Designing a minibinder against a Streptomyces zinc ribbon domain-containing protein

The surface this binder covers runs from a target helix, across a patch of aromatic and aliphatic side chains, to strands bearing several charged residues. It belongs to a zinc ribbon domain-containing protein from Streptomyces, and the 94-residue minibinder meets it mainly with its first and third helices.

Target sequence: MSDNYLTVIPTDPYWRPSKDAADRAAAVLSGMLPDDDARRGLEAKWHDSVEVVFCGANLKKISCPHCGAELTPGWWGEAVSEHYNEGSSTLMVTVPCCDAETSLNELVYDWPMGFARFRIEVLYPNRAWLTDEELASLADALGHPLRQVLIHI

Starting binder: QPFYNSAAFFQAFGLILVFFRNIDEYPPDSPETQRFFARIRRYVRSMSRDELAALLAFIRRARRRHRRRTGGRNGDAEAIFDELERIFEEALRQ

Co-folded model of the target and the binder:
């Protein structure tokens, strides 16, 4: 059994909305869903710390934004794990290919994903990707730029 | 290395992340938890040693965070972490 989520996250991984802003964005997204089953699957979630919002099976390659070299899953997994160490809240890493300092949120993922302290997600949305116009409407309602992640588990 | 598949790593990682968000909702013997273990067992066969080590490290860190929140007193979650670590440790012994 596979789970499919349509998820939207702020482009700033540390940003979190007020309850009122989140309720406005959730209402707008609810109106974009095709049926009541999809609407029942809608949740807004606040995280105490930055969480990885992972896209699942569709991700095949992660690349350095500075030199373009492919980064191994093992290196990436360990880097994400280090983010979860007690006392650490940084997404900053040094890439092994060229020793540039960058953010885990700025690596080049070949399928959209990211890091966030807030998300709105819909389990089984019964629709495709949001259009640019729909995403802009959500961002306007929330008061912050958004990007979307389709999660296939 | 035709037997190692980065998709398996990412699939297992995603499954673990989603499962851990709900780790307190399913007992170890529930169908949901057993299906989770079965899927993980299939994915670990396709992972490199570096990938296995990275996921095991992540699981152990997630376990420490969970223990700080629960004081280690959630026996069901402890059993789930025990089995998950065992799956990865066995895969690394190969």
């Amino acid at each position: 059994m596979s789970d499919n989520y349509l998820t939207v996250i702020p482009t700033d991984p540390y940003w979190r909305p007020s309850k009122d802003a989140a309720d406005r964005a959730a209402a707008v997204l609810s109106g974009m869903l095709p049926d009541d089953d999809a609407r029942r699957g809608l949740e807004a979630k606040w995280h105490d710390s930055v969480e990885v919002v992972f896209c699942g099976a569709n991700l095949k390659k992660i690349s350095c934004p500075h030199c373009g070299a492919e980064l191994t899953p093992g290196w990436w997994g360990e880097a994400v794990s280090e983010h979860y160490n007690e006392g650490s809240s940084t997404l900053m890493v040094t890439v092994p290919c060229c020793d540039a300092e960058t953010s885990l949120n700025e690596l080049v993922y070949d399928w959209p994903m990211g890091f966030a302290r807030f998300r709105i997600e819909v389990l089984y949305p019964n629709r495709a990707w949001l259009t640019d116009e729909e995403l802009a409407s959500l961002a306007d309602a929330l008061g912050h730029p958004l990007r979307q992640v389709l999660i296939h588990i | 290395q035709p037997f190692y598949n980065s998709a398996a790593f990412f699939q297992a990682f995603g499954l673990i992340l989603v499962f851990f968000r709900n780790i307190d909702e399913y007992p170890p013997d529930s169908p949901e938890t057993q299906r989770f273990f079965a899927r993980i067992r299939r994915y670990v066969r396709s992972m490199s040693r570096d990938e296995l080590a990275a996921l095991l490290a992540f699981i152990r860190r997630a376990r420490r965070r969970h223990r700080r929140r629960t004081g280690g007193r959630n026996g069901d979650a402890e059993a789930i972490f025990d089995e998950l670590e065992r799956i990865f440790e066995e895969a690394l012994r190969q």

All structures and binding changes here are computed predictions, not measurements. Each trial makes one or more mutations in the parent, meaning the best binder so far.

1. In the binder's first helix, Q11 rests against target A57. Does Q11V sacrifice binding strength? Yes, predicted strength drops, and the parent stays. Valine still touches target A57, but neighboring binder F10 loses contact with target K60. A β-branched side chain may suit this helical position poorly and disturb the packing next to it.

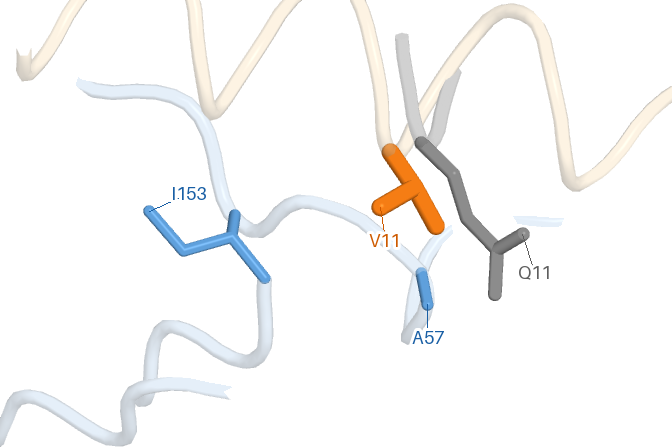
Q11V near target A57 and I153, with the old side chain gray, the new one orange and target residues blue. Throughout, dashed lines are the polar contacts of just the one model drawn; the text counts only contacts that most of the models share.

2. In the first helix, binder F9 lies against target P73 and W76, while binder R21 forms a salt bridge with target E121, close to K45 and R119. In the third, binder R64 grazes target N85. Does F9A/R21F/R64K do anything to binding at all? Yes, it weakens predicted binding and is dropped. The variant cannot be placed reliably on the target, so its contacts are unknown. Removing the F9 ring is a plausible cause, but this trial cannot separate the mutations.

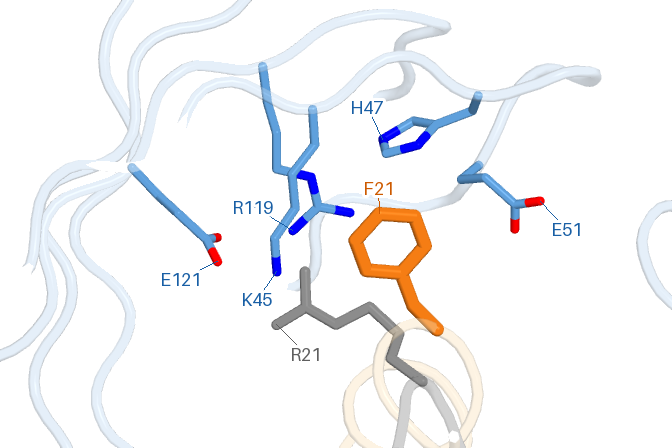
R21F with target K45, H47, E51, R119 and E121.

3. Binder R65, in the third helix, forms a salt bridge with target E51, hydrogen-bonds to S49 and leans on Y84. How does R65D stack up against the parent on binding? It is predicted to fall behind. Aspartate finds no lasting partner, and binder F13 slips away from target V52 and F54. A short, negative side chain probably lacks both the reach and the charge to engage the target near E51.

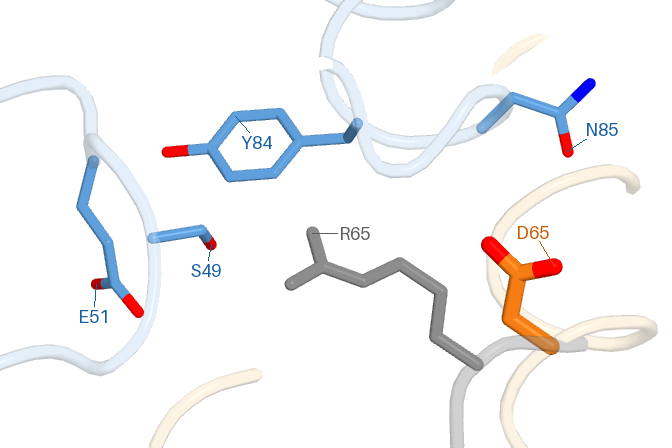
R65D with target S49, E51, Y84 and N85.

4. Binder R21 pairs with target E121 but sits near the target's positive K45 and R119. Should R21E be considered a gain-of-binding variant? No, the predicted effect is neutral, and the parent stays. Glutamate forms salt bridges with K45 and R119 but now has the like-charged E121 beside it. On this mixed patch, reversing the charge seems to exchange one set of attractions and repulsions for another.

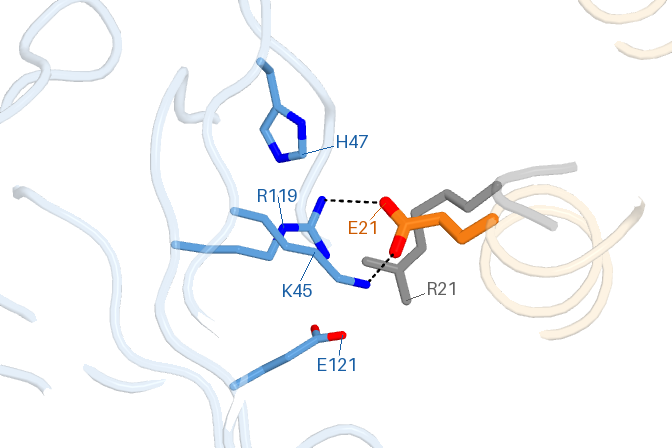
R21E with target K45, H47, R119 and E121.

5. From the third helix, binder R61 forms salt bridges with target E78 and E82, touches S81 and hydrogen-bonds to N85. Is R61N one to keep or toss? Keep it: predicted binding improves, and this becomes the parent. Asparagine hydrogen-bonds to the backbone and side chain of target S81 and rests against N85. A compact polar group fitted closely to the target helix seems to be worth more here than exposed salt bridges, which compete with water.

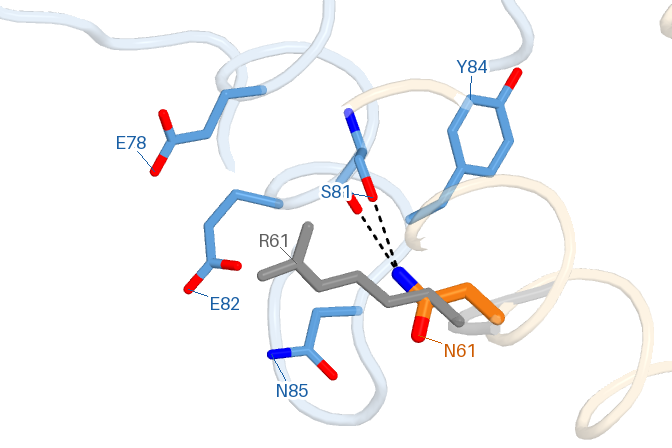
R61N with target E78, S81, E82, Y84 and N85.

6. One helical turn away, binder A57 only brushes target S81. Does A57S sacrifice binding strength? No, predicted strength improves greatly, and the mutation joins R61N in the parent. Residue 57 now hydrogen-bonds to target S81 through both its backbone and its new hydroxyl. Binder F58 also gains contact with target V80, and binder N61 with target Y84. The small hydroxyl probably helps seat the helices together without crowding them.

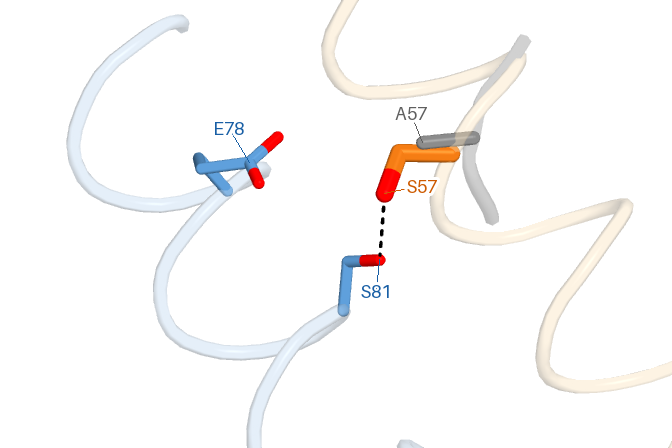
A57S with target E78 and S81.

7. Binder V18, in the first helix, contacts target Y5 and I153. Does V18K do anything to binding at all? Not really: it is predicted to be neutral, so the parent stays. Lysine keeps the I153 contact and forms a salt bridge with target D3, but it leaves Y5, and binder L15 loses touch with I153. The new charge pair may simply offset the lost nonpolar packing.

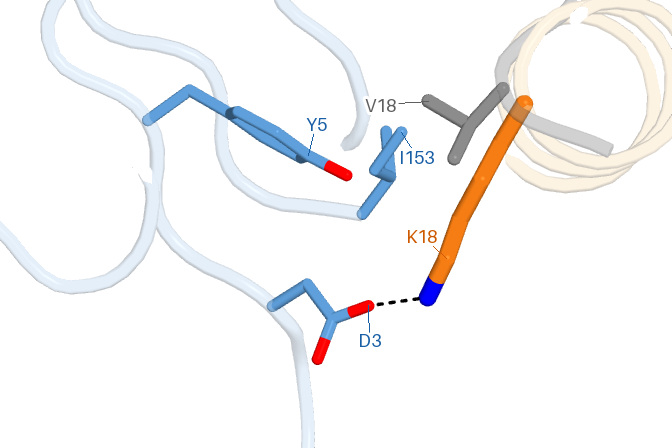
V18K with target D3, Y5 and I153.

8. Binder N61 hydrogen-bonds to target S81 and lies against Y84 and N85. How does N61T compare with the parent? Its computed binding falls behind, so asparagine stays. Threonine retains only the Y84 contact. Binder S57 also loses its hydrogen bonds to target S81, and binder F58 leaves target V80. The asparagine amide appears to support a local network that the shorter, branched threonine cannot maintain.

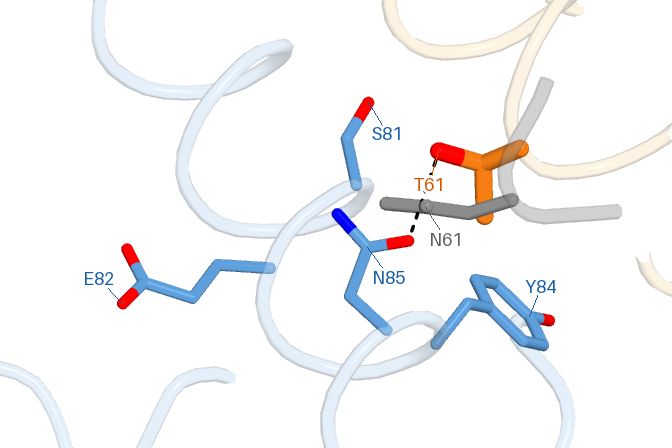
N61T with target S81, E82, Y84 and N85.

9. Binder V18 touches target Y5 and I153, whereas S46 in the binder's second helix and A62 in its third make no lasting target contact. Should V18K/S46Y/A62M be considered a gain-of-binding variant? Yes, it gains predicted binding, and all three mutations enter the parent. K18 pairs with target D3 and hydrogen-bonds to the backbone of I153, M62 reaches target Y84, and Y46 stays off the interface. Binder R21 also picks up target Y5. Since V18K alone is neutral, methionine against the aromatic ring is an appealing explanation, but the gain can be credited only to the combination.

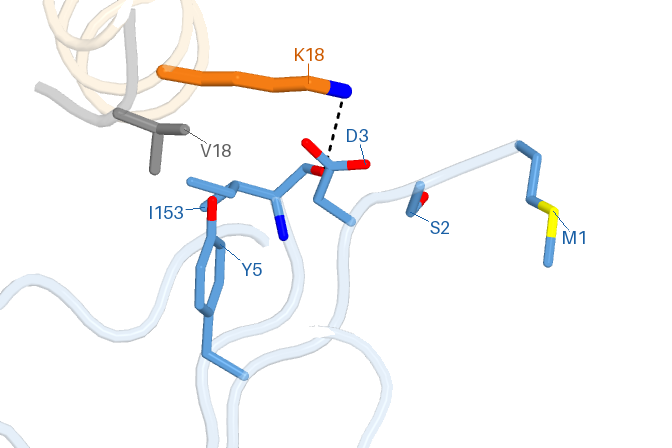
V18K with target M1, S2, D3, Y5 and I153.

10. Binder R21 now lies against target Y5 and hydrogen-bonds to it, while still pairing with E121. Is R21Q one to keep or toss? Either would do, as predicted binding is about the same, and the parent retains arginine. Glutamine gives up those contacts and merely skims target R119. Relief from repulsion by target K45 and R119 may balance the loss, or the contacts may be worth little.

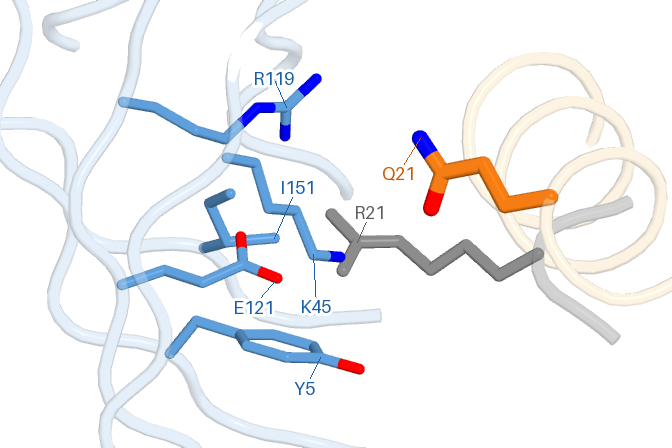
R21Q with target Y5, K45, R119, E121 and I151.

11. In the current parent, binder Q11 has no persistent target partner. Does Q11E sacrifice binding strength? No, modelled strength is preserved, though the mutation is not carried forward. Glutamate touches target A57, as valine does in trial 1, so that contact cannot explain their different outcomes. Keeping glutamine's shape and polarity may be what matters, although the two trials have different parents.

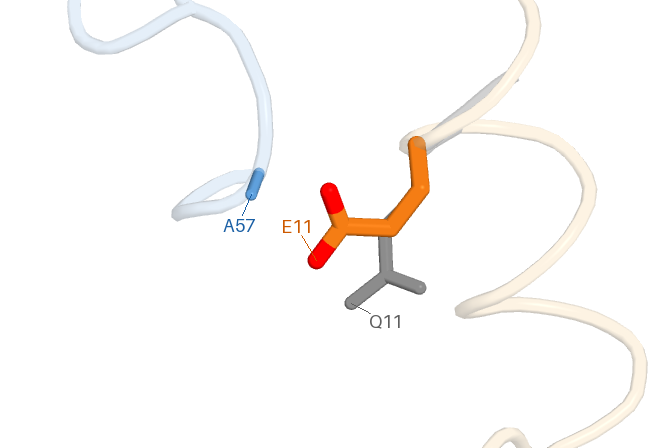
Q11E with target A57.

12. Along the third helix, binder F58 nestles against target V80, S81 and Y84, binder N61 hydrogen-bonds to S81, and binder R64 grazes target N85. Does F58S/N61Q/R64Q do anything to binding at all? Yes, it greatly weakens predicted binding and is dropped. S58 hydrogen-bonds to target S81 and the backbone of G77, but the ring's packing is gone. Q61 makes only glancing contacts, and Q64 makes no steady ones. Losing the aromatic packing and the asparagine's hydrogen bonds together probably explains the fall, in unknown shares.

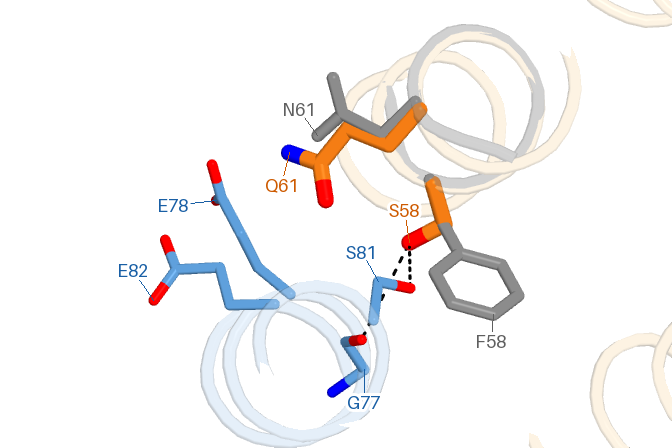
N61Q and F58S with target G77, E78, S81 and E82, the old binder overlaid on the new pose.

13. Binder F9 covers target P73, W76 and G77. In the third helix, binder E51 also touches P73, and binder S57 hydrogen-bonds to target S81. How does F9L/E51W/S57Y stack up against the parent? It is far behind in predicted binding and is set aside. L9 reaches only target P73, while W51 touches P73 and G74. Y57 hydrogen-bonds to target E82 and N85 instead of S81, and binder N61 loses its bond to the S81 side chain. The new contacts apparently cannot make up for reduced packing at position 9 and a disturbed S81 network, though no mutation is isolated.

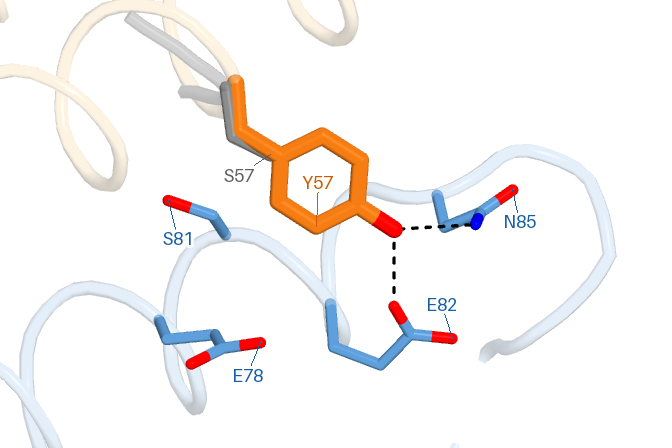
S57Y with target E78, S81, E82 and N85.

14. The ring of binder F9 sits against P73, W76 and G77 at the start of the target helix. Should F9G be considered a gain-of-binding variant? No, it suffers a large predicted loss, and phenylalanine stays. Glycine holds no stable contact with the target. This single mutation shows that position 9 matters in its own right, probably because the ring buries nonpolar surface, though glycine may also loosen the binder's helix. The losses in the combinations containing F9A and F9L fit that reading.

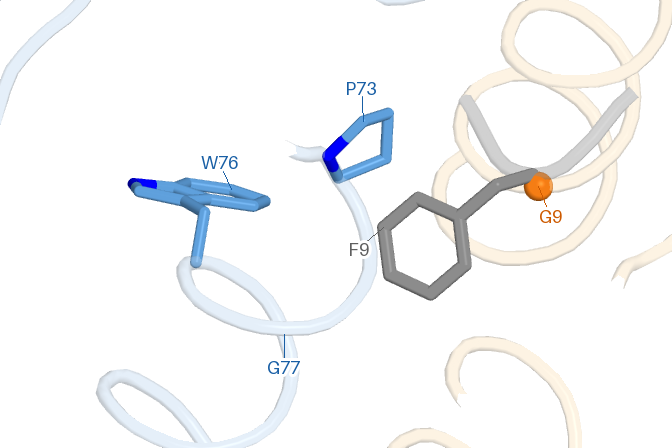
F9G with target P73, W76 and G77.

15. Binder K18 engages target D3 and I153, while binder S57 and N61 hydrogen-bond to target S81. Is K18M/S57A/N61R one to keep or toss? Toss it, because predicted binding worsens. M18 touches target Y5 instead, and binder A57 only brushes target E78 and S81. R61 bonds to the S81 backbone and pairs with target E82, but neither position 57 nor 61 now bonds to the S81 hydroxyl. Undoing two individually favorable mutations is the likely cause, with the share of K18M unknown.

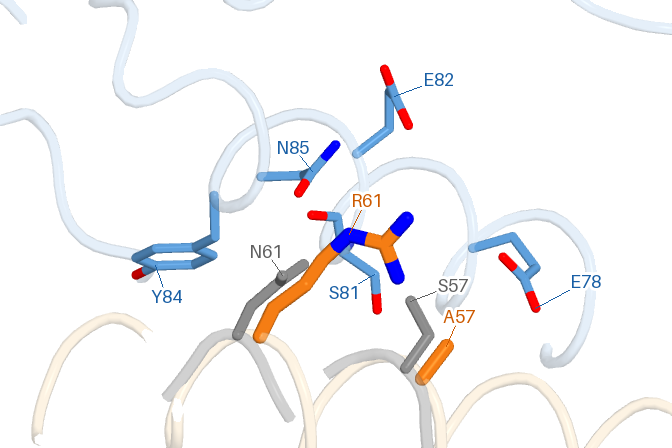
N61R and S57A with target E78, S81, E82, Y84 and N85.

16. Binder I59 lies in the third helix without a steady target contact. Does I59V sacrifice binding strength? No, strength is expected to hold, and the parent is unchanged. Valine likewise stays clear of the target, although binder R21 loses its hydrogen bond to target Y5. Trimming a side chain outside the interface seems to matter little here.

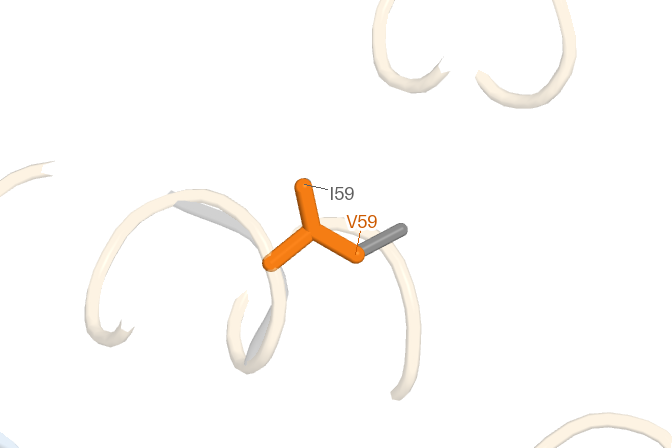
I59V, with no target residue close enough to be drawn.

17. Binder S6, in a loop, lightly touches target P73. In the first helix, binder A12 has no regular partner, and binder R21 engages target Y5 and E121. Does S6A/A12P/R21S do anything to binding at all? Not really: the prediction is neutral, and the parent stays. A6 meets target K60, while P12 and S21 make no lasting target contact. This again suggests that the arginine is dispensable. Proline often disrupts helices, and the contacts do not explain why it is tolerated here.

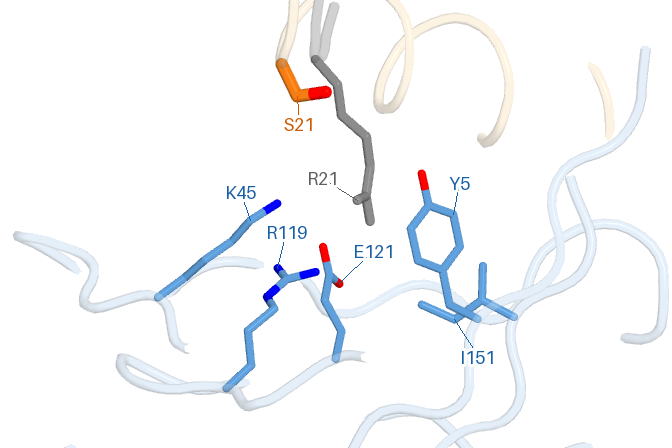
R21S with target Y5, K45, R119, E121 and I151.

The best design overall comes from trial 9 and carries V18K/S46Y/A57S/R61N/A62M. Its predicted binding is far better than that of the starting binder, and its interface is modelled with confidence.

Final binder: QPFYNSAAFFQAFGLILKFFRNIDEYPPDSPETQRFFARIRRYVRYMSRDELAALLSFIRNMRRRHRRRTGGRNGDAEAIFDELERIFEEALRQ

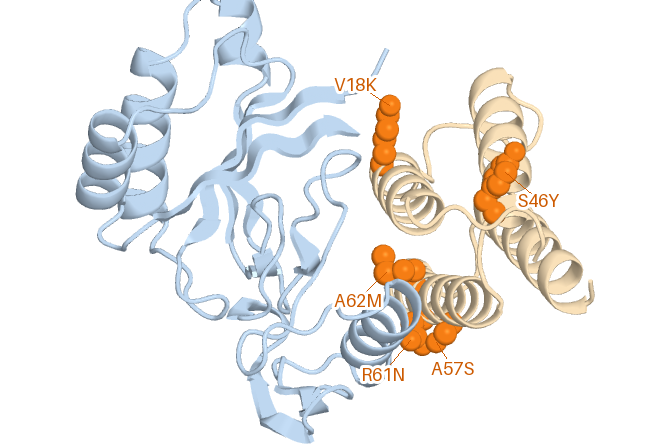
The whole final complex, with the target pale blue, the binder pale orange and side chains that differ from the start as orange spheres.

On the binder's first helix, the predictions favor a large nonpolar face. Binder F9 against target P73, W76 and G77 has the most direct support. Binder F10, F13 and L17 together cover the patch around target V52, F54 and W76, although no trial varies them.

On the third helix, they favor compact polar side chains directed at target S81, namely serine at 57 and asparagine at 61, and a long, positive arginine at 65 reaching target E51. Binder F58 and M62 add nonpolar packing around target Y84, though both are tested only in combinations.

Other binder positions are more forgiving: 18 accepts valine or lysine, 59 accepts isoleucine or valine, and 21 accepts polar side chains of either charge or none. The changes to avoid, by these predictions, are removing the ring at 9 and placing valine at 11, threonine or arginine at 61, or aspartate at 65. Shrinking 58 and putting a bulky ring at 57 are also suspect, as is anything that breaks up the hydrogen bonds around target S81.